# Mutations in a nanobody designed against a receiver domain

The nanobody covered a mostly helical surface of its target, the cyclic-phosphate processing Receiver domain-containing protein, along with neighboring strand and loop residues. This surface mixed hydrophobic side chains with polar and charged ones.

Target sequence: MKLWVDDVRKPPSNEYAWAKTVDGAKSMIEVFREKGEQIVIDLDHDAGDYVNQGGDYIKILDWMEEQGINDIAIHLHTMNVVGRENMRRIIQHNGWKQIY

Starting nanobody: QVQLVESGGGLVQAGGSLRLSCAASGRTLSNYVVGWFRQAPGKEREIVGAINSGDDSTYYADSVRGRVTISRDYAQNTVYLQMNSLKPEDTAVYYCAAVPLGGGYTRPGSRPELYWGQGTQVTVSS

This is the structural model for those sequences.
Amino acid sequence: MKLWVDDVRKPPSNEYAWAKTVDGAKSMIEVFREKGEQIVIDLDHDAGDYVNQGGDYIKILDWMEEQGINDIAIHLHTMNVVGRENMRRIIQHNGWKQIY
Amino acid sequence: QVQLVESGGGLVQAGGSLRLSCAASGRTLSNYVVGWFRQAPGKEREIVGAINSGDDSTYYADSVRGRVTISRDYAQNTVYLQMNSLKPEDTAVYYCAAVPLGGGYTRPGSRPELYWGQGTQVTVSS
Repeated sequence: MKLWVDDVRKPPSNEYAWAKTVDGAKSMIEVFREKGEQIVIDLDHDAGDYVNQGGDYIKILDWMEEQGINDIAIHLHTMNVVGRENMRRIIQHNGWKQIY
Repeated sequence: QVQLVESGGGLVQAGGSLRLSCAASGRTLSNYVVGWFRQAPGKEREIVGAINSGDDSTYYADSVRGRVTISRDYAQNTVYLQMNSLKPEDTAVYYCAAVPLGGGYTRPGSRPELYWGQGTQVTVSS
């Protein structure tokens, strides 16, 4: 199951769920995790107008670390160079699977 | 806490349609993500689709995409699953589940707390 997290850009195909907020993304992940199937999340960094509903999208990675969620594969589609590097460091530190 | 009751299941011929309802009480569904799941005999429970109240987006699993639609009636506090072009492999017990926006985890390392309905049987005859 694939979750696209972006405030503006639409997903590449209709097989993705789309979340615009951190709070919505967390809840969608919980729904997906109920069945135990592999989850891929595909993240931007900047939440734009949606930042007041949980922060920028790096907060999803902070939440996964806090909750001990280690079985989600992550792709980064952000063009924010600093944000991308900060997110990559969290992924690497936790040993999570990153998709390129 | 939210309580959910599914209804609308039944026996239908292949190619037919059914609309399932997930009626909520105790809390409004506007602060939840609502998922539809199904469990066929001898199979594990699988997601059918979901609706996100935060941005009104929907998700559909590959096995049902193009054949199902999830919608809400905020006044009735109800989420619907419209199923069309039903096939015998759609035979299952269908469940709705709700997760609060921001997540249902209470402690690090715990399971998320989803609120489940009792289920409604859908049987598709050939």

All structures and outcomes were computed predictions, and none was tested experimentally. Numbering was sequential along each chain and followed no antibody scheme. Each variant was made from, and compared with, the best design so far, called the reference.

1. Binder CDR3 received P to L at position 108 and L to H at position 114. P108 had grazed target E66 and Q67, while L114 had rested against target E34. Predicted affinity decreased sharply, and the starting design remained the reference. No reliable pose emerged. Losing either the rigid proline or the nonpolar leucine may have unsettled the loop.

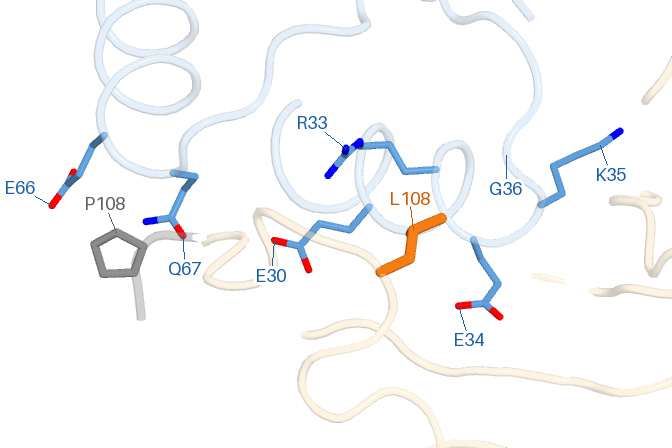
P to L at position 108, overlaid on the reference pose, with the old side chain gray, the new one orange and target residues, including E66 and Q67, blue. The close-ups each come from a single predicted structure, whose polar contacts are dashed; the text counts only contacts that most of the models share.

2. The mutations were V to A at position 99 and L to P at position 114. V99 had lain against target S27 and V31, and L114 against target E34. The pair was predicted to be highly deleterious. The binder could not be placed with confidence, possibly because alanine filled less space or proline distorted the base of CDR3.

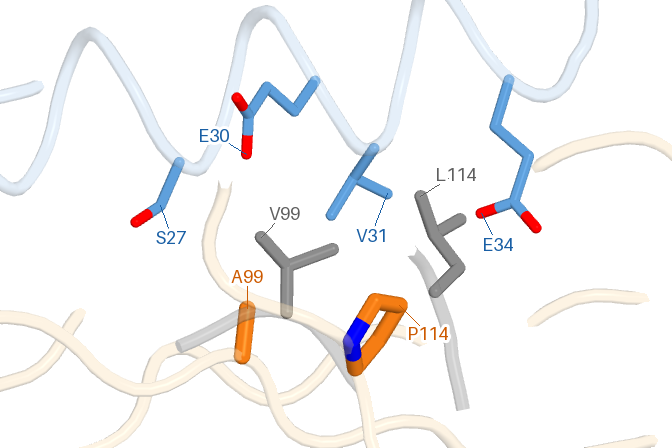
V to A at position 99 and L to P at position 114, with target S27, E30, V31 and E34.

3. This variant combined N to D at position 52, in CDR2, with L to F at position 114. N52 had skimmed target A19, G24 and M28, and L114 had contacted target E34. Predicted affinity was much higher, and the variant became the reference. F114 spanned target E30, V31 and E34, whereas D52 stayed peripheral. The binder's S110 backbone gained a hydrogen bond to target Q67, although binder D55 lost its bond to target K20 and binder V99 its packing with target V31. The aromatic ring's broader coverage of the helix seemed the likelier cause, but neither mutation was tested alone.

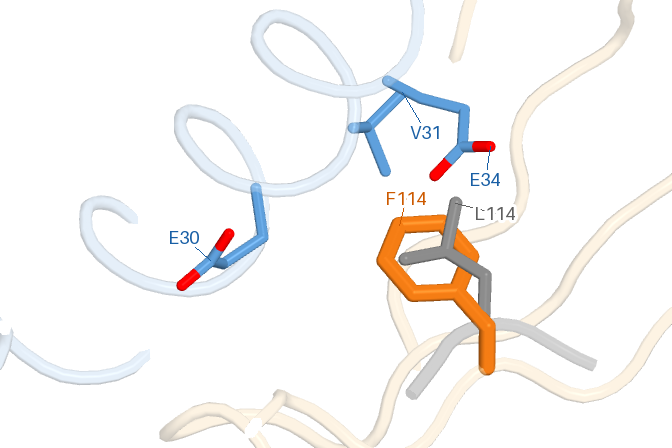
L to F at position 114, with target E30, V31 and E34.

4. The binder received S to G at position 57, Y to L at position 59 and L to N at position 101. Y59 had covered target M1, A17 and F32. S57 had only brushed target W18, and L101 target D23, G24 and S27. The mutations were predicted to destabilize the complex severely. No dependable pose was found; leucine may have been too small to replace tyrosine on this hydrophobic patch.

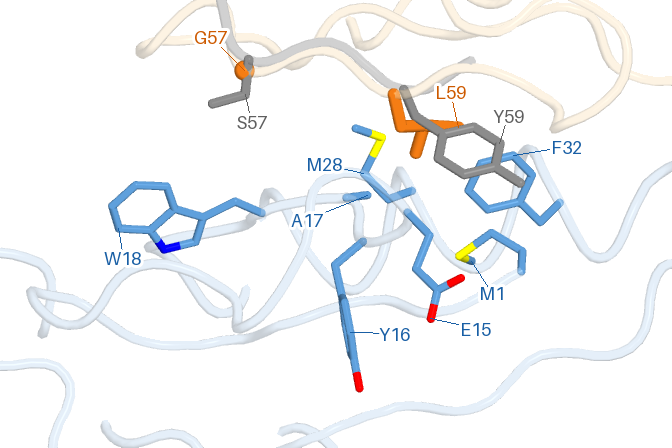
Y to L at position 59 and S to G at position 57, with target M1, A17, W18 and F32.

5. L to P at position 101 accompanied S to K at position 110. L101 had lightly touched target D23, G24 and S27, and the S110 backbone had hydrogen-bonded to target Q67. Predicted affinity was lower. That bond disappeared, as did the one from binder Y105 to target W63, although binder D55 gained a salt bridge to target K20. A shift in CDR3 probably outweighed the gain.

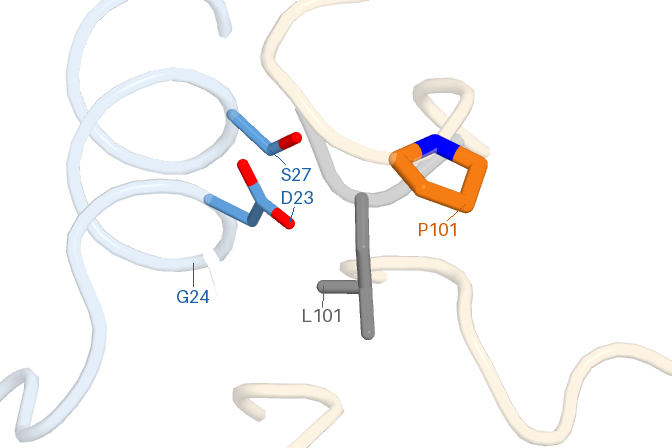
L to P at position 101, with target D23, G24 and S27.

6. This variant carried Y to N at position 59 and G to H at position 102. Y59 had rested on target M1, A17 and F32, and the G102 backbone had hydrogen-bonded to target S27 and the backbone of target D23. Predicted affinity decreased greatly, and the pose was uncertain. Polar asparagine may have suited the hydrophobic patch poorly, or histidine may have crowded the helix.

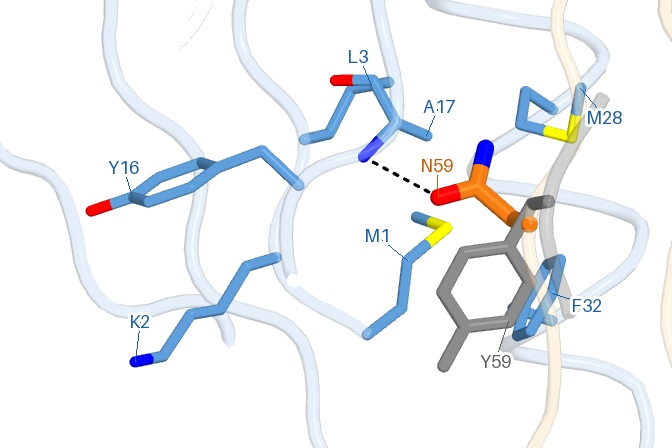
Y to N at position 59, with target M1, A17 and F32.

7. The mutations were G to L at position 102, Y to S at position 105 and G to N at position 109. The G102 backbone had bonded to target D23 and S27, and that of G109 to target Q67. Y105 had nestled among target E30, W63 and Q67, hydrogen-bonding to E30 and W63. The combination was predicted to be very harmful. L102 lay against target K26, S27 and W63 but lost the D23 bond, S105 made no lasting contact, and N109 lost the Q67 bond. The added packing apparently could not replace the aromatic ring and hydrogen bonds.

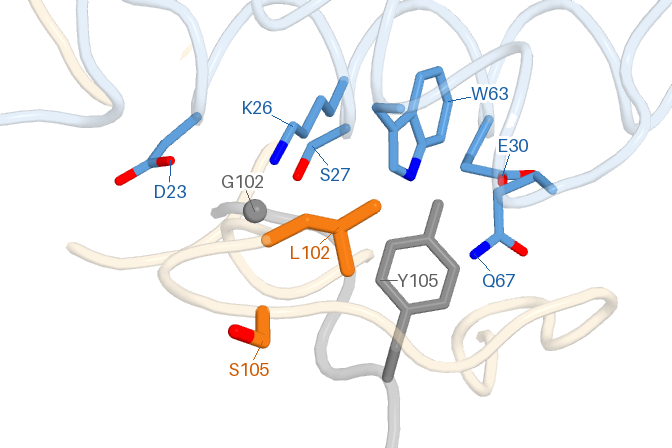
G to L at position 102 and Y to S at position 105, with target D23, S27, E30 and W63.

8. L to P at position 101 was paired with F to I at position 114. L101 had grazed target D23, G24 and S27, while F114 had covered target E30, V31 and E34. Predicted affinity was far lower. The pose shifted, I114 reached only target E34, and hydrogen bonds to target W63 and Q67 were lost. The same proline had appeared in the less damaging variant 5, suggesting that losing the ring contributed.

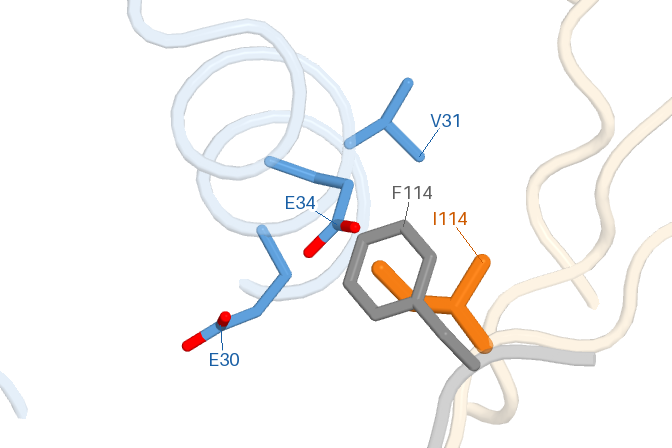
F to I at position 114, with target E30, V31 and E34.

9. CDR3 received G to S at position 102, G to L at position 103 and S to V at position 110. Through their backbones, both glycines had bonded to target S27, G102 also to target D23, and S110 to target Q67. A large decrease in predicted affinity followed. S102 and L103 had no persistent contact, and V110 merely skimmed target Q67. Side chains in place of the glycines probably held the backbone away from the helix.

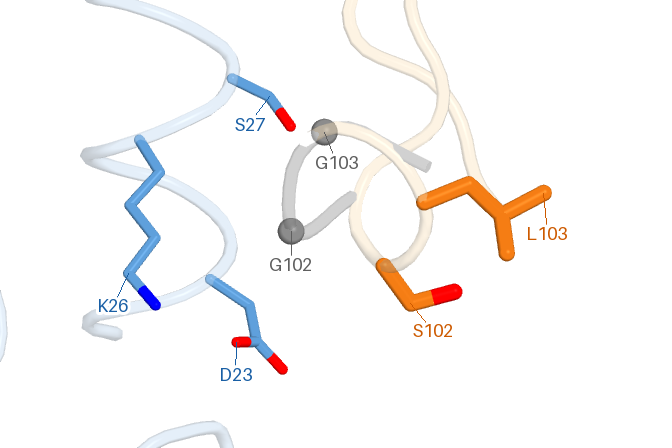
G to S at position 102 and G to L at position 103, with target D23, K26 and S27.

10. This variant combined G to T at position 102, P to S at position 108 and E to Y at position 113. G102 had bonded to target D23 and S27, P108 had brushed target E66 and Q67, and E113 had lacked a regular partner. The set was predicted to be strongly deleterious. No trustworthy pose resulted, perhaps because branched threonine restricted a turn that glycine allowed.

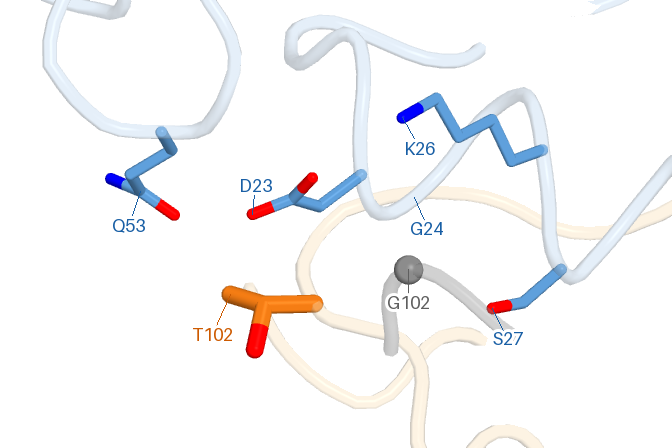
G to T at position 102, overlaid on the reference pose, with target D23, K26 and S27.

11. The mutations were P to Q at position 100, S to Q at position 110 and F to I at position 114. The P100 and S110 backbones had bonded to target S27 and Q67, respectively, and F114 had spanned target E30, V31 and E34. Predicted affinity was much lower. The binder's placement was unresolved; a looser loop or the missing ring could have been responsible.

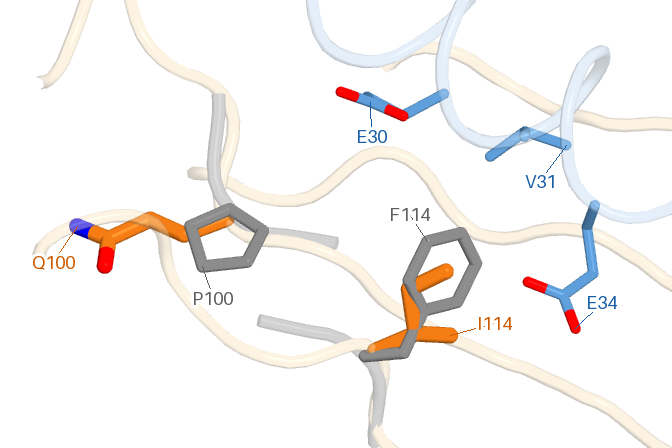
F to I at position 114 and P to Q at position 100, overlaid on the reference pose, with target E30, V31 and E34.

12. The binder received S to L at position 53, T to S at position 106 and E to K at position 113. None of the old residues had consistently touched the target. Predicted affinity increased, and this variant became the reference. The new residues also made no lasting contact, although binder V33 gained packing against target V31. The contacts did not clearly explain the improvement.

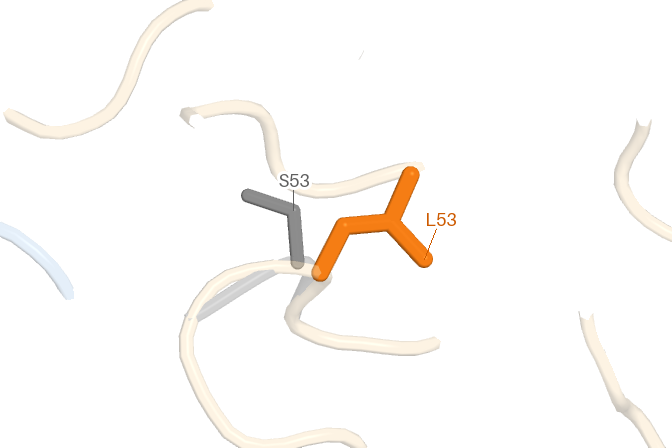
S to L at position 53, with no target residue near enough to be drawn.

13. L to I at position 101 accompanied G to D at position 102. L101 had leaned on target D23, and G102 had bonded to target D23 and S27. The pair was predicted to destabilize the complex greatly, and no reliable pose emerged. Aspartate may have repelled target D23, but uncharged replacements had also fared badly, pointing toward the loss of glycine itself.

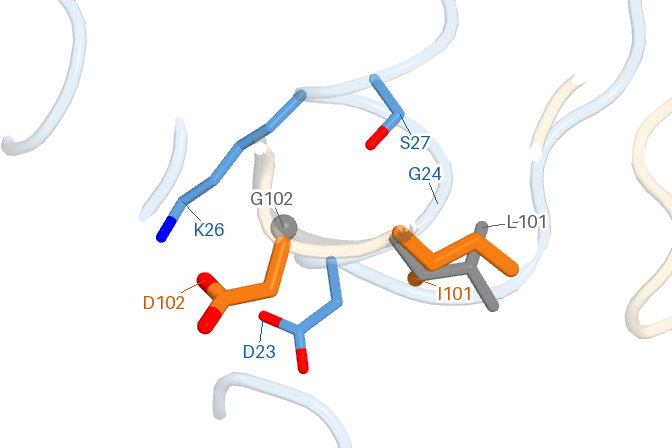
G to D at position 102 and L to I at position 101, with target D23, G24, K26 and S27.

14. This variant carried T to G at position 58 and Y to H at position 105. T58 had grazed target A17, and Y105 had engaged target E30, W63 and Q67. The mutations were predicted to be harmful. H105 hydrogen-bonded to target E30 and Q67 but gave up the W63 bond and E30 packing, and binder S110 lost its bond to target Q67. The smaller ring seemed only a partial substitute, although G58 may have contributed.

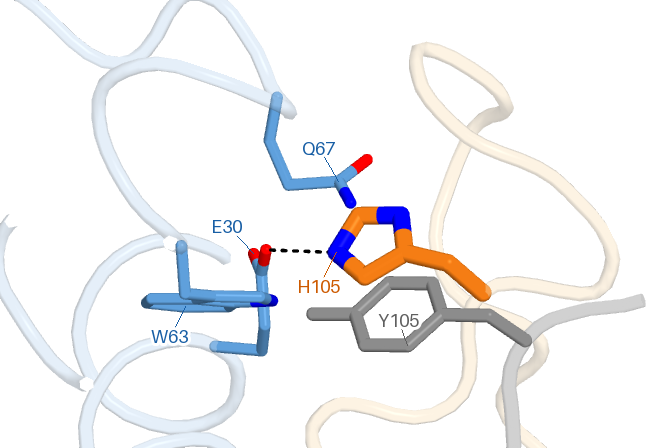
Y to H at position 105, with target E30, W63 and Q67.

15. The mutations were L to N at position 101, G to N at position 102 and S to G at position 110. L101 had contacted target D23, G102 had bonded to target D23 and S27, and S110 to target Q67. Predicted affinity decreased steeply. The new residues made only glancing contacts, binder G103 lost its bond to target S27, and binder R111 approached the like-charged target R33. The loop had probably lost its close fit.

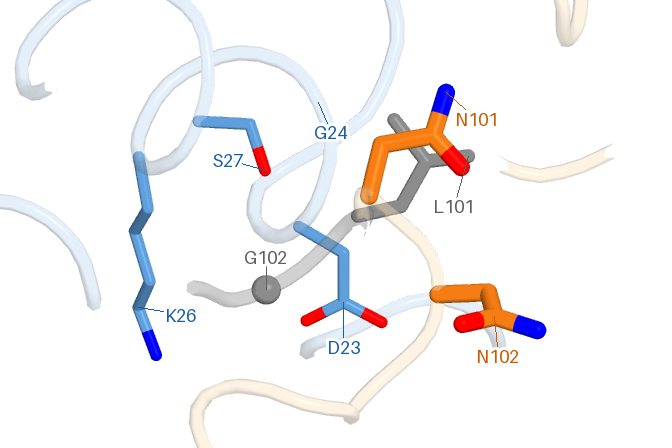
L to N at position 101 and G to N at position 102, with target D23, G24, K26 and S27.

16. This variant combined D to T at position 52, S to E at position 110 and P to E at position 112. D52 had skimmed target G24 and M28, S110 had bonded to target Q67, and P112 had rested on target E30. The set was predicted to be very harmful. T52 stayed peripheral, E112 lost steady contact, and binder positions 105, 109 and 110 lost their hydrogen bonds to the target. Removing proline, or adding negative charge near target E30 and E66, may have displaced CDR3.

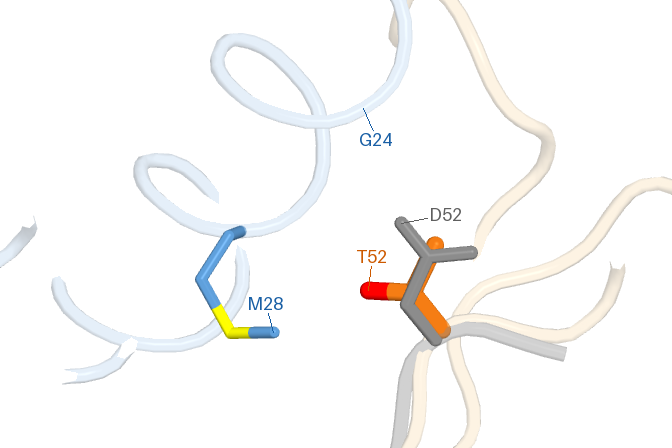
D to T at position 52, with target G24 and M28.

Variant 12 was the best design, with a confidently modelled interface and much higher predicted affinity than the start. It carried D52 and F114 from variant 3, together with L53, S106 and K113.

Final nanobody: QVQLVESGGGLVQAGGSLRLSCAASGRTLSNYVVGWFRQAPGKEREIVGAIDLGDDSTYYADSVRGRVTISRDYAQNTVYLQMNSLKPEDTAVYYCAAVPLGGGYSRPGSRPKFYWGQGTQVTVSS

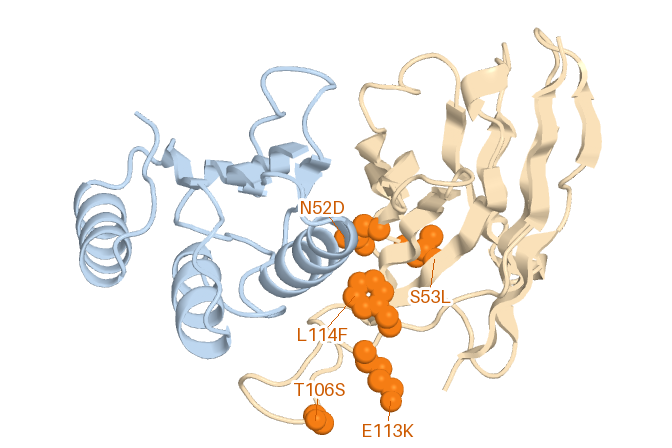
The final complex, with the target pale blue, the binder pale orange and side chains that differ from the start as orange spheres.

Overall, the predictions favored aromatic binder side chains: Y59 on target M1, A17 and F32, Y105 among target E30, W63 and Q67, and F114 across target E30, V31 and E34. They also favored glycine at binder positions 102 and 103, where the backbone met target D23 and S27, and retention of binder G109, S110 and P112 beside target Q67 and E30. They disfavored side chains in place of those glycines, smaller replacements for the aromatics, and new prolines or acidic residues in CDR3. Because every variant carried several mutations, these preferences remained inferences.